# A nanobody against the sheet and flanking loops of a plasmid stabilization protein

This site posed a problem of mixed chemistry: a binder had to cover nonpolar side chains on a sheet while accommodating the acidic and basic residues around them. The target was a plasmid stabilization protein from the Microgenomates group, and the binder was a nanobody. All structures and effects described here were predicted by a structural model and remain unverified by measurement.

Target sequence: MYSLTYSPRAQKALRKLPKEYQSLILKKLAALRDNPKPRGYDKIAARMPPLYRIRIGDYRVFYFIDEQLKEVIVVDVKRRTTQTYRH

Starting nanobody: QVQLQESGGGLVQAGGSLRLSCAASGTIDDFNEMGWYRQAPGKEREFVATISSGGDTNYADSVKGRFTISRDNAKNTVYLQMNSLKPEDTAVYYCAVGVYLVGRPTMRPLYWGQGTQVTVSS

In silico complex, binder last:
Amino acid sequence: MYSLTYSPRAQKALRKLPKEYQSLILKKLAALRDNPKPRGYDKIAARMPPLYRIRIGDYRVFYFIDEQLKEVIVVDVKRRTTQTYRH
Amino acid sequence: QVQLQESGGGLVQAGGSLRLSCAASGTIDDFNEMGWYRQAPGKEREFVATISSGGDTNYADSVKGRFTISRDNAKNTVYLQMNSLKPEDTAVYYCAVGVYLVGRPTMRPLYWGQGTQVTVSS
């Protein structure tokens, strides 16, 4: 089972989200402790260290996996950019 | 795949200087930091210096005033200028890429280079 930790950037991004999205994202992040590569995960090409991403609703969550210490490190949370409009 | 490659190690007399280089062959995101660690025979690997993407530096007390970390963002390379070297600086020096965590004062290393030997003779 992996431990789950946060960078300051990720923590700040989470606190800015509406409460309902915070709850949803935190629940989905807790699942990474059991499986850090869940269905629908993505590995972003050519990054040092290797960078992973999952989608949770309208948001993308970026994280690292430390296999030696069994740790998932959440480094950023961003809203998905859409080109379709709205307004 | 992406690699960290150190160079510049060697044998030097006490009081001398060396410059280490570490080149990354992939993209390093702006939430990552780079740094140098060292391991002498029979000892734990210890922190030497880190530099953020924005250029903020941090040093171990044992090297402050003697060592300078710098980076060239265009080359994805960090450097360690080591002046006034002492026999106790003898170690394998490792380049690392990592990230800061909430509640931690120093970088958490996530990826390591192969190491380069520095030997300081008296």

Numbering ran sequentially along each chain, without an antibody scheme. Initially, the binder's CDR1 loop lay along target Ala46 to Met48 and set its Phe31 against the sheet. CDR3 reached target Tyr6, Phe64 and the acidic Asp66 and Glu71. Each round changed the parent sequence, meaning the best design so far, and only an improvement replaced it.

## The CDR1 backbone and the charged rim

Round 1 tested p.Thr27Ile/p.Leu110Tyr, and all told, the variant was predicted to bind far more weakly. Binder Thr27 had made backbone hydrogen bonds with target Ala46 and Met48, while Leu110 had rested against target Pro49, Phe64 and Ile73. The variant could not be placed reliably, leaving the cause open.

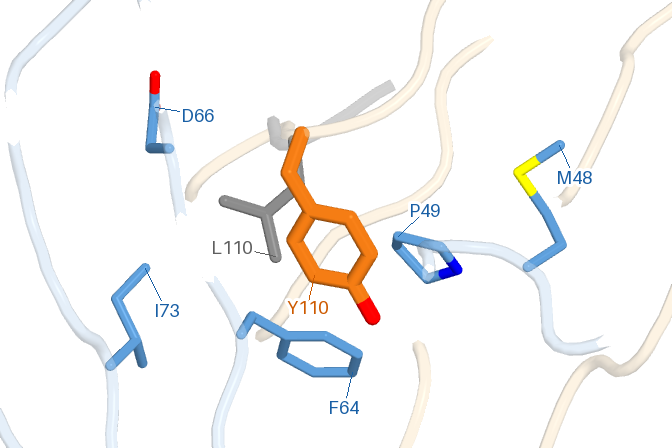
The p.Leu110Tyr change, laid onto the parent's pose near target Pro49, Phe64 and Ile73, with the old side chain gray, the new one orange and target residues blue. Here and below, any dashes link polar atoms that lie close in one sampled model; the text counts only contacts that most of the models share.

For round 2, p.Ile28Thr/p.Arg108Lys, the predicted binding call was weakened relative to the parent sequence. Binder Ile28 had touched target Met48, and Arg108 had formed salt bridges with target Asp66 and Glu71. Lysine kept the charge but may have spanned those acids less well, although no dependable pose emerged to show it.

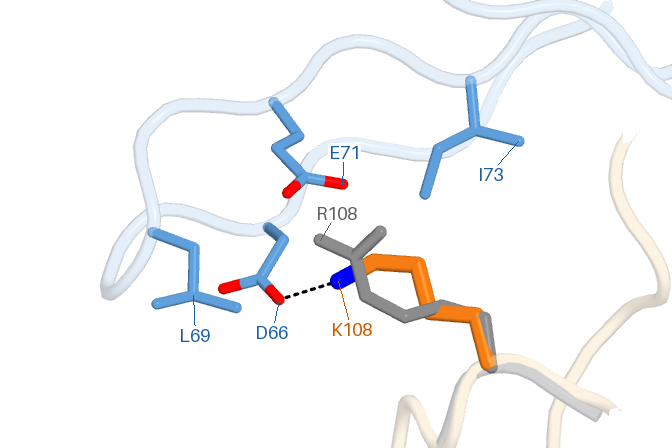
The p.Arg108Lys change beside target Asp66 and Glu71.

Round 3 modeled p.Tyr100Leu/p.Leu101Lys, which appeared to leave binding essentially unaffected. Binder Leu100 met target Pro8, which tyrosine had only grazed. Lys101 kept the contact with target Ile73 and paired with target Glu71, but binder Arg108 lost its own bridge to that acid, suggesting an even exchange.

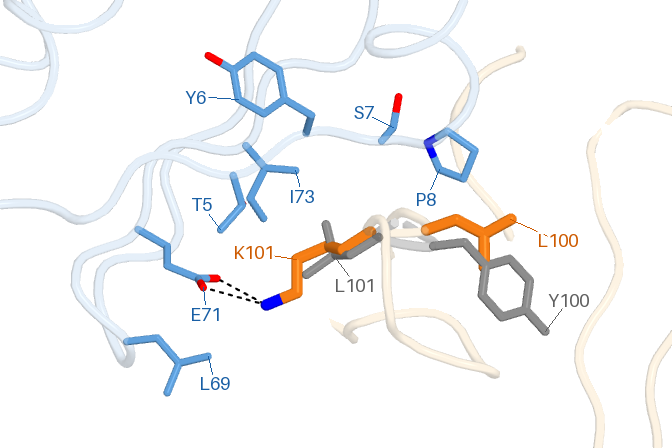
The p.Tyr100Leu/p.Leu101Lys changes near target Pro8, Glu71 and Ile73.

In round 4, the computed outcome of p.Thr27Asp/p.Asp30Gln was a large loss of binding. Glutamine removed the charge that had paired binder Asp30 with target Arg9, and aspartate put a charge where Thr27 had lain against target Arg47. Either could have mattered, and the new pose was uncertain.

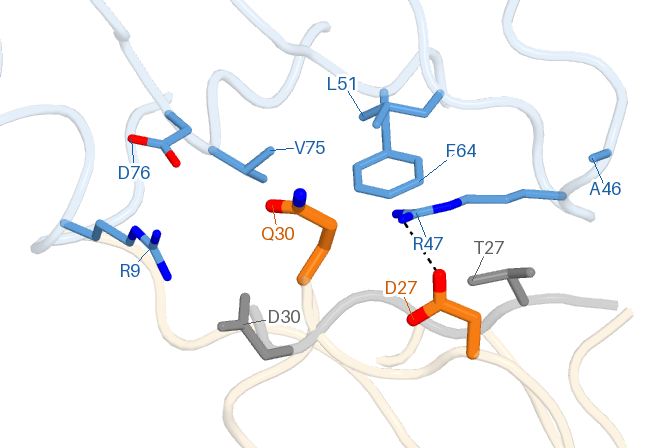
The p.Thr27Asp/p.Asp30Gln changes near target Arg9, Ala46 and Arg47.

## CDR3 and the exposed strands

Round 5 introduced p.Tyr100Lys/p.Leu101Ile, and binding-wise, the variant was predicted to be improved. Binder Lys100 lay against target Pro8, whereas Ile101 only brushed target Ile73, where leucine had packed. Binder Val99 also gained contact with target Phe64. Leu100 had reached the same proline without a net benefit, so that contact alone seemed an insufficient explanation. Both changes were carried forward.

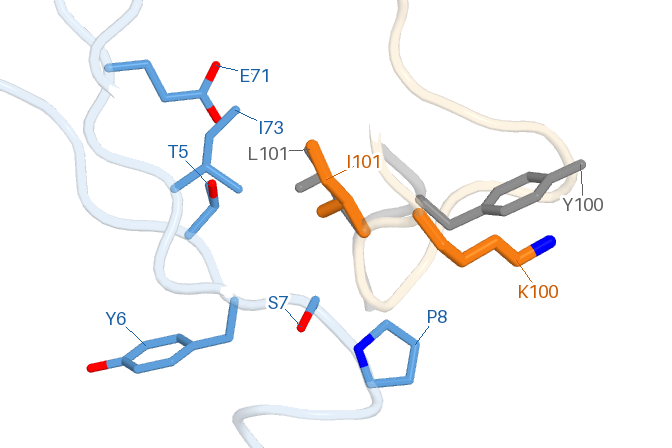
The p.Tyr100Lys/p.Leu101Ile changes near target Thr5, Pro8 and Ile73.

All told, the round 6 variant, p.Ile101Met/p.Val102Phe/p.Leu110Trp, was expected to bind much more weakly. Binder Val102 had bonded to the backbone of target Tyr6 and fitted against target Pro8 and Gln11. A ring might have crowded that spot, but simultaneous changes and an unresolved pose prevented assigning blame.

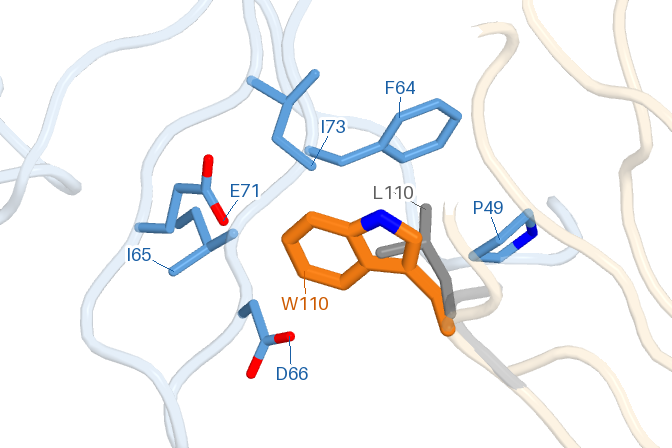
The p.Leu110Trp change, laid onto the parent's pose near target Pro49, Phe64 and Asp66.

Modeled in round 7 was p.Asn32Leu/p.Ile101Phe, which appeared to impair binding severely. Binder Asn32 had contacted target Phe64, and Ile101 had skimmed target Thr5 to Pro8. Phenylalanine may have been too bulky there, though no trustworthy complex was obtained.

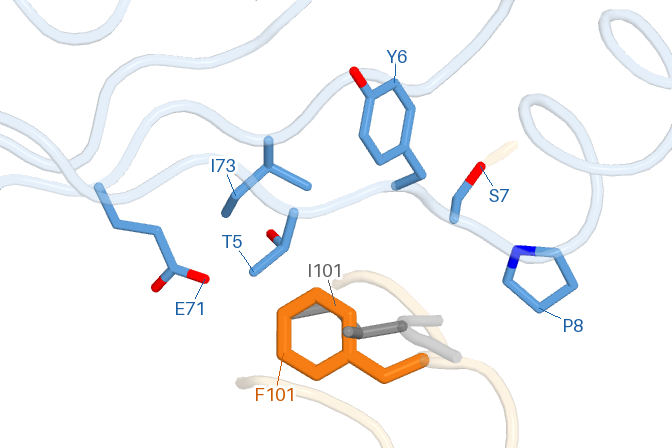
The p.Ile101Phe change near target Thr5, Tyr6 and Ile73.

In round 8, the predicted outcome of p.Asn32Arg/p.Arg108Leu was a steep loss of binding. Leucine could not replace the salt bridges from binder Arg108 to target Asp66 and Glu71, and Arg32 brought charge to a position that had faced target Phe64. Both were plausible costs, but the binding geometry remained unsettled.

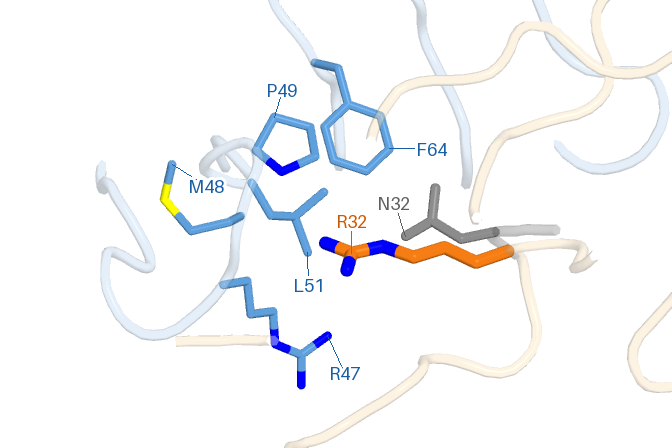
The p.Asn32Arg change near target Pro49 and Phe64.

## The hydrophobic patch around target Phe64

Round 9 brought p.Asp29Asn/p.Phe31Tyr/p.Leu110Trp, and in terms of predicted binding the variant was improved. Binder Tyr31 kept the ring's contacts with target Arg9, Leu51, Phe64 and Val75, and added a hydrogen bond to target Asp76, as its hydroxyl allowed. Asn29 traded a salt bridge with target Arg47 for hydrogen bonds to the backbone of target Met48 and Pro49. Trp110 covered target Pro49 and Phe64, as leucine had. The new polar bonds may have driven the gain, and all three changes entered the parent sequence.

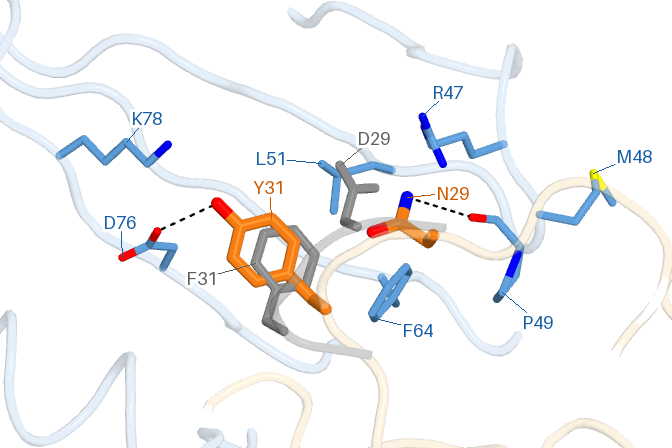
The p.Asp29Asn/p.Phe31Tyr changes near target Met48, Pro49, Phe64 and Asp76.

Taken together, round 10's p.Ile28Pro/p.Asp30Gln/p.Trp110Tyr was predicted to weaken binding. Binder Pro28 stayed peripheral, and Tyr110 added contacts with target Asp66 and Ile73. However, Gln30 lost the aspartate's salt bridge, by then with target Arg47. Binder Asn29 also lost its backbone bond to target Met48, and Arg104 its bridge to target Glu71. These losses possibly outweighed the added packing.

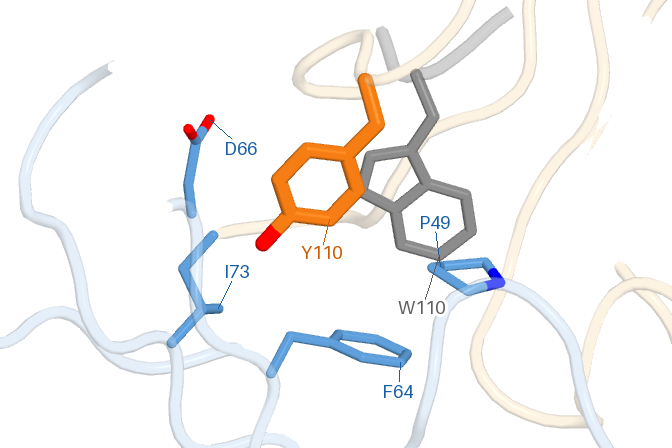
The p.Trp110Tyr change near target Phe64, Asp66 and Ile73.

For round 11, p.Asn29Asp/p.Tyr31Asp, the computed call was greatly weakened binding relative to the parent sequence. No reliable pose was found. Binder Asp29 had been tolerated at the start, so suspicion fell on Asp31, which replaced a ring with a carboxylate beside nonpolar target residues and the like-charged target Asp76.

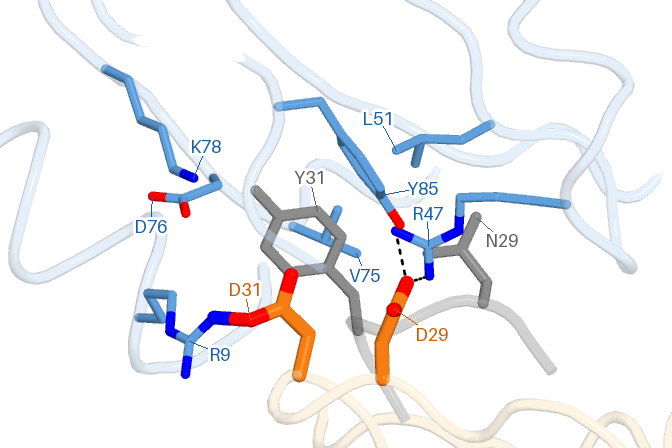
The p.Asn29Asp/p.Tyr31Asp changes near target Arg47, Leu51 and Asp76.

Round 12 modeled p.Ile28Glu/p.Tyr111Val, which appeared to impair binding sharply. Neither position made more than glancing contact before or after. Yet binder Thr27 and Asn29 lost their backbone bonds to target Met48, suggesting an indirect disturbance of CDR1.

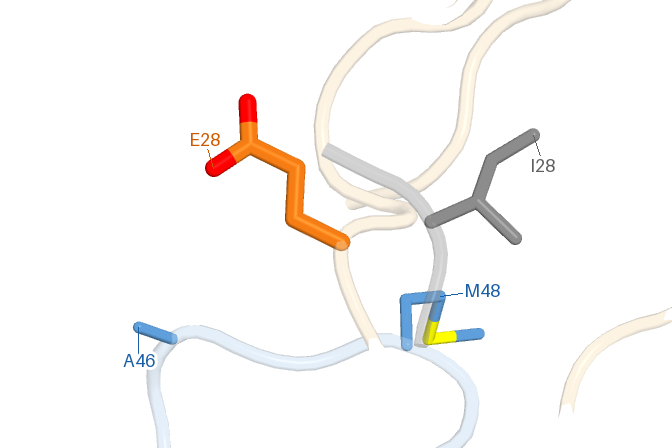
The p.Ile28Glu change near target Ala46 and Met48.

In round 13, the predicted outcome of p.Tyr31Ala/p.Tyr111Phe was a large loss of binding. Binder Phe111 settled against target Pro49, but Ala31 held no lasting contact. Its methyl group was presumably too short to reach the surface that tyrosine had covered.

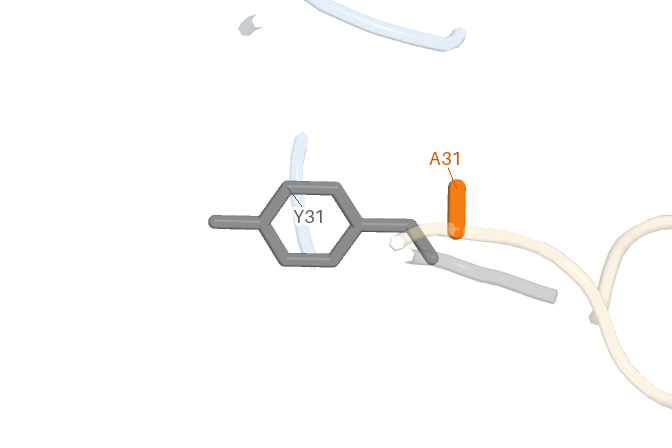
The p.Tyr31Ala change, with the old binder laid onto the new pose and no target residue near enough to draw.

Binding-wise, round 14's p.Ile28Met/p.Trp110Phe was predicted to be about unchanged. Binder Met28 reached target Met48, and Phe110 kept target Pro49 and Phe64 while adding Ile73. Binder Val99 and Ile101 lost some packing on the sheet, perhaps offsetting those gains.

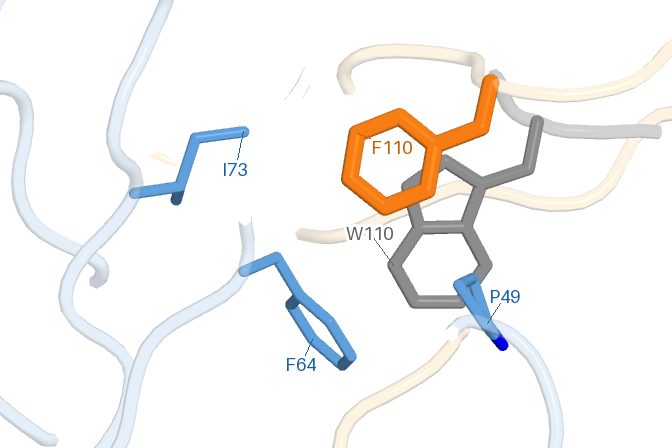
The p.Trp110Phe change near target Pro49, Phe64 and Ile73.

## The surface from target Arg9 to Pro49

All told, round 15's p.Asp30Trp/p.Asn32Leu variant was predicted to bind far more strongly. Binder Trp30 gave up the salt bridge with target Arg47 and lay against target Arg9, a familiar pairing of aromatic ring and cation. Leu32 packed against target Pro49 and Phe64, where asparagine no longer held steady contact. Binder Trp110 also gained a hydrogen bond to target Asp66.

Fuller burial of the patch probably helped, although neither change was tested alone. Leu32 had also appeared in round 7, so that loss likely reflected Phe101 or the earlier surroundings. Both changes were kept.

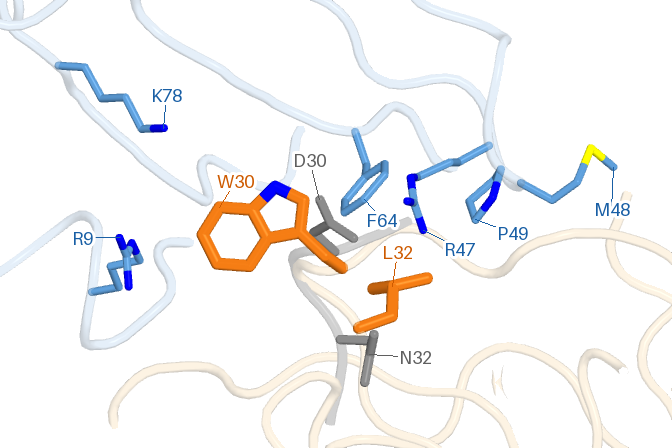
The p.Asp30Trp/p.Asn32Leu changes near target Arg9, Pro49 and Phe64.

For round 16, p.Thr27Tyr/p.Tyr31Trp/p.Val102Tyr, the predicted call was much weaker binding than the parent sequence. Backbone bonds survived at binder positions 27 and 102, but Tyr102 lost packing against target Tyr6 and Ser7. Trp31 lost the contact with target Arg9 and the hydrogen bond to target Asp76. The larger side chains seemingly fitted less well.

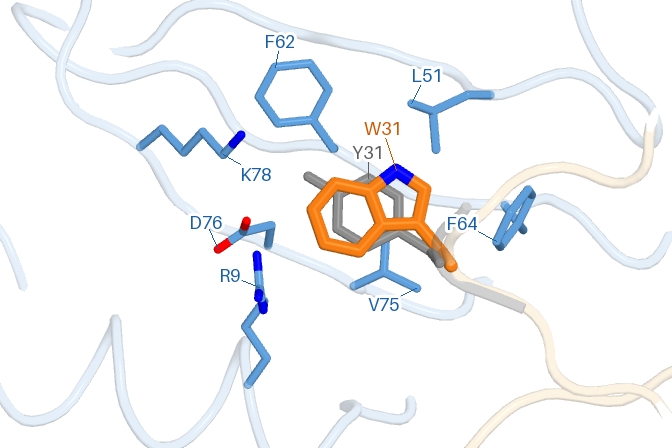
The p.Tyr31Trp change near target Arg9, Phe64 and Asp76.

Round 17 modeled p.Thr27Ser/p.Ile101Val, which appeared to leave binding much as it was. Binder Ser27 preserved the backbone bond to target Met48, Val101 still touched target Thr5, and Trp30 shifted from target Arg9 to Arg47. The smaller side chains seemed adequate but were not adopted.

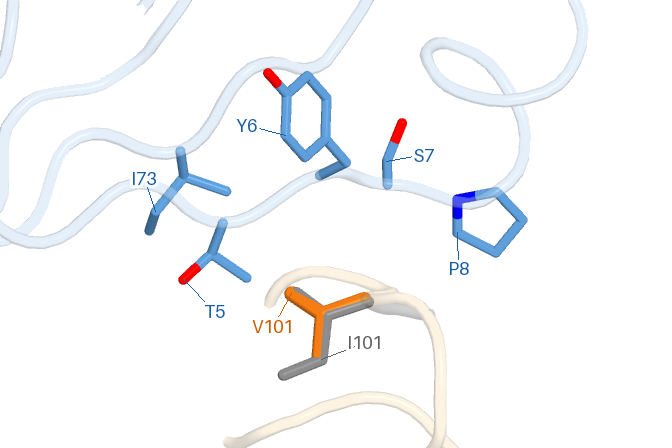
The p.Ile101Val change near target Thr5 and Ile73.

In round 18, the computed outcome of p.Ile28Glu/p.Tyr31Pro was a heavy loss of binding. Binder Pro31 retained only target Phe64 and Val75, and Glu28 touched target Arg47 without isoleucine's backbone hydrogen bond. The CDR1 backbone bonds to target Met48 vanished, as in the earlier Glu28 variant, so both changes may have contributed.

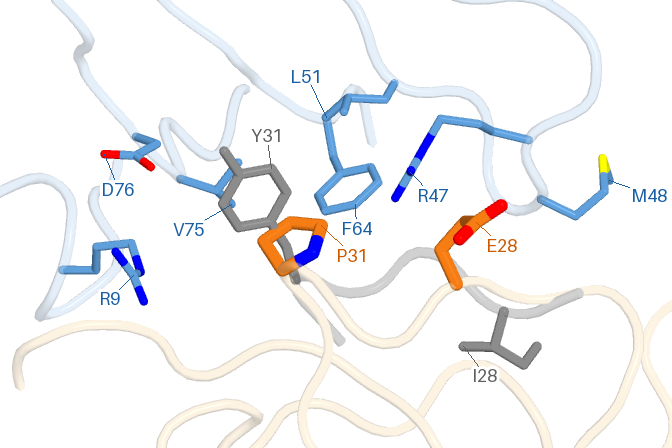
The p.Ile28Glu/p.Tyr31Pro changes near target Arg47, Met48, Phe64 and Val75.

## The whole interface

The best design came from round 15 and was predicted to bind far better than the starting nanobody. It carried p.Asp29Asn/p.Asp30Trp/p.Phe31Tyr/p.Asn32Leu/p.Tyr100Lys/p.Leu101Ile/p.Leu110Trp.

Final nanobody: QVQLQESGGGLVQAGGSLRLSCAASGTINWYLEMGWYRQAPGKEREFVATISSGGDTNYADSVKGRFTISRDNAKNTVYLQMNSLKPEDTAVYYCAVGVKIVGRPTMRPWYWGQGTQVTVSS

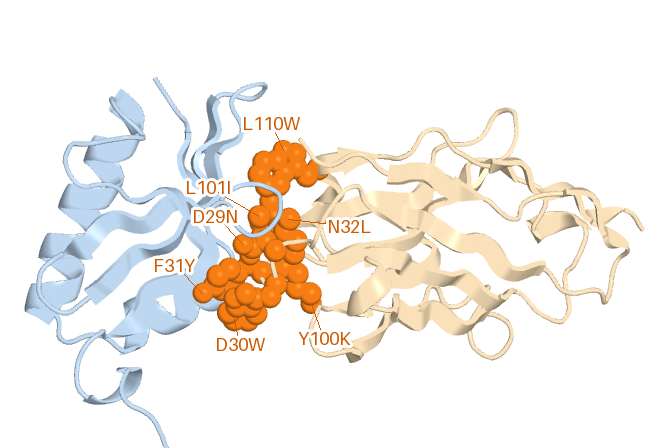
The final complex, with the target pale blue, the binder pale orange and side chains that differ from the start as orange spheres.

The predictions favored nonpolar cover around target Pro49 and Phe64, edged with hydrogen bonds. In CDR1, that meant tyrosine at 31 reaching target Asp76, tryptophan at 30 together with leucine at 32, and a small hydroxyl residue at 27 and asparagine at 29 holding the backbone of target Met48. In CDR3, they favored an aromatic at 110, lysine at 100 with a compact branched residue at 101, valine at 102 against target Tyr6, and arginine at 108 facing target Glu71.

They disfavored variants that removed or enlarged the ring at binder position 31, placed an acid at 27 or 28, put an aromatic at 101 or 102, or replaced Arg108. Because changes always came in combination, each preference remained an inference.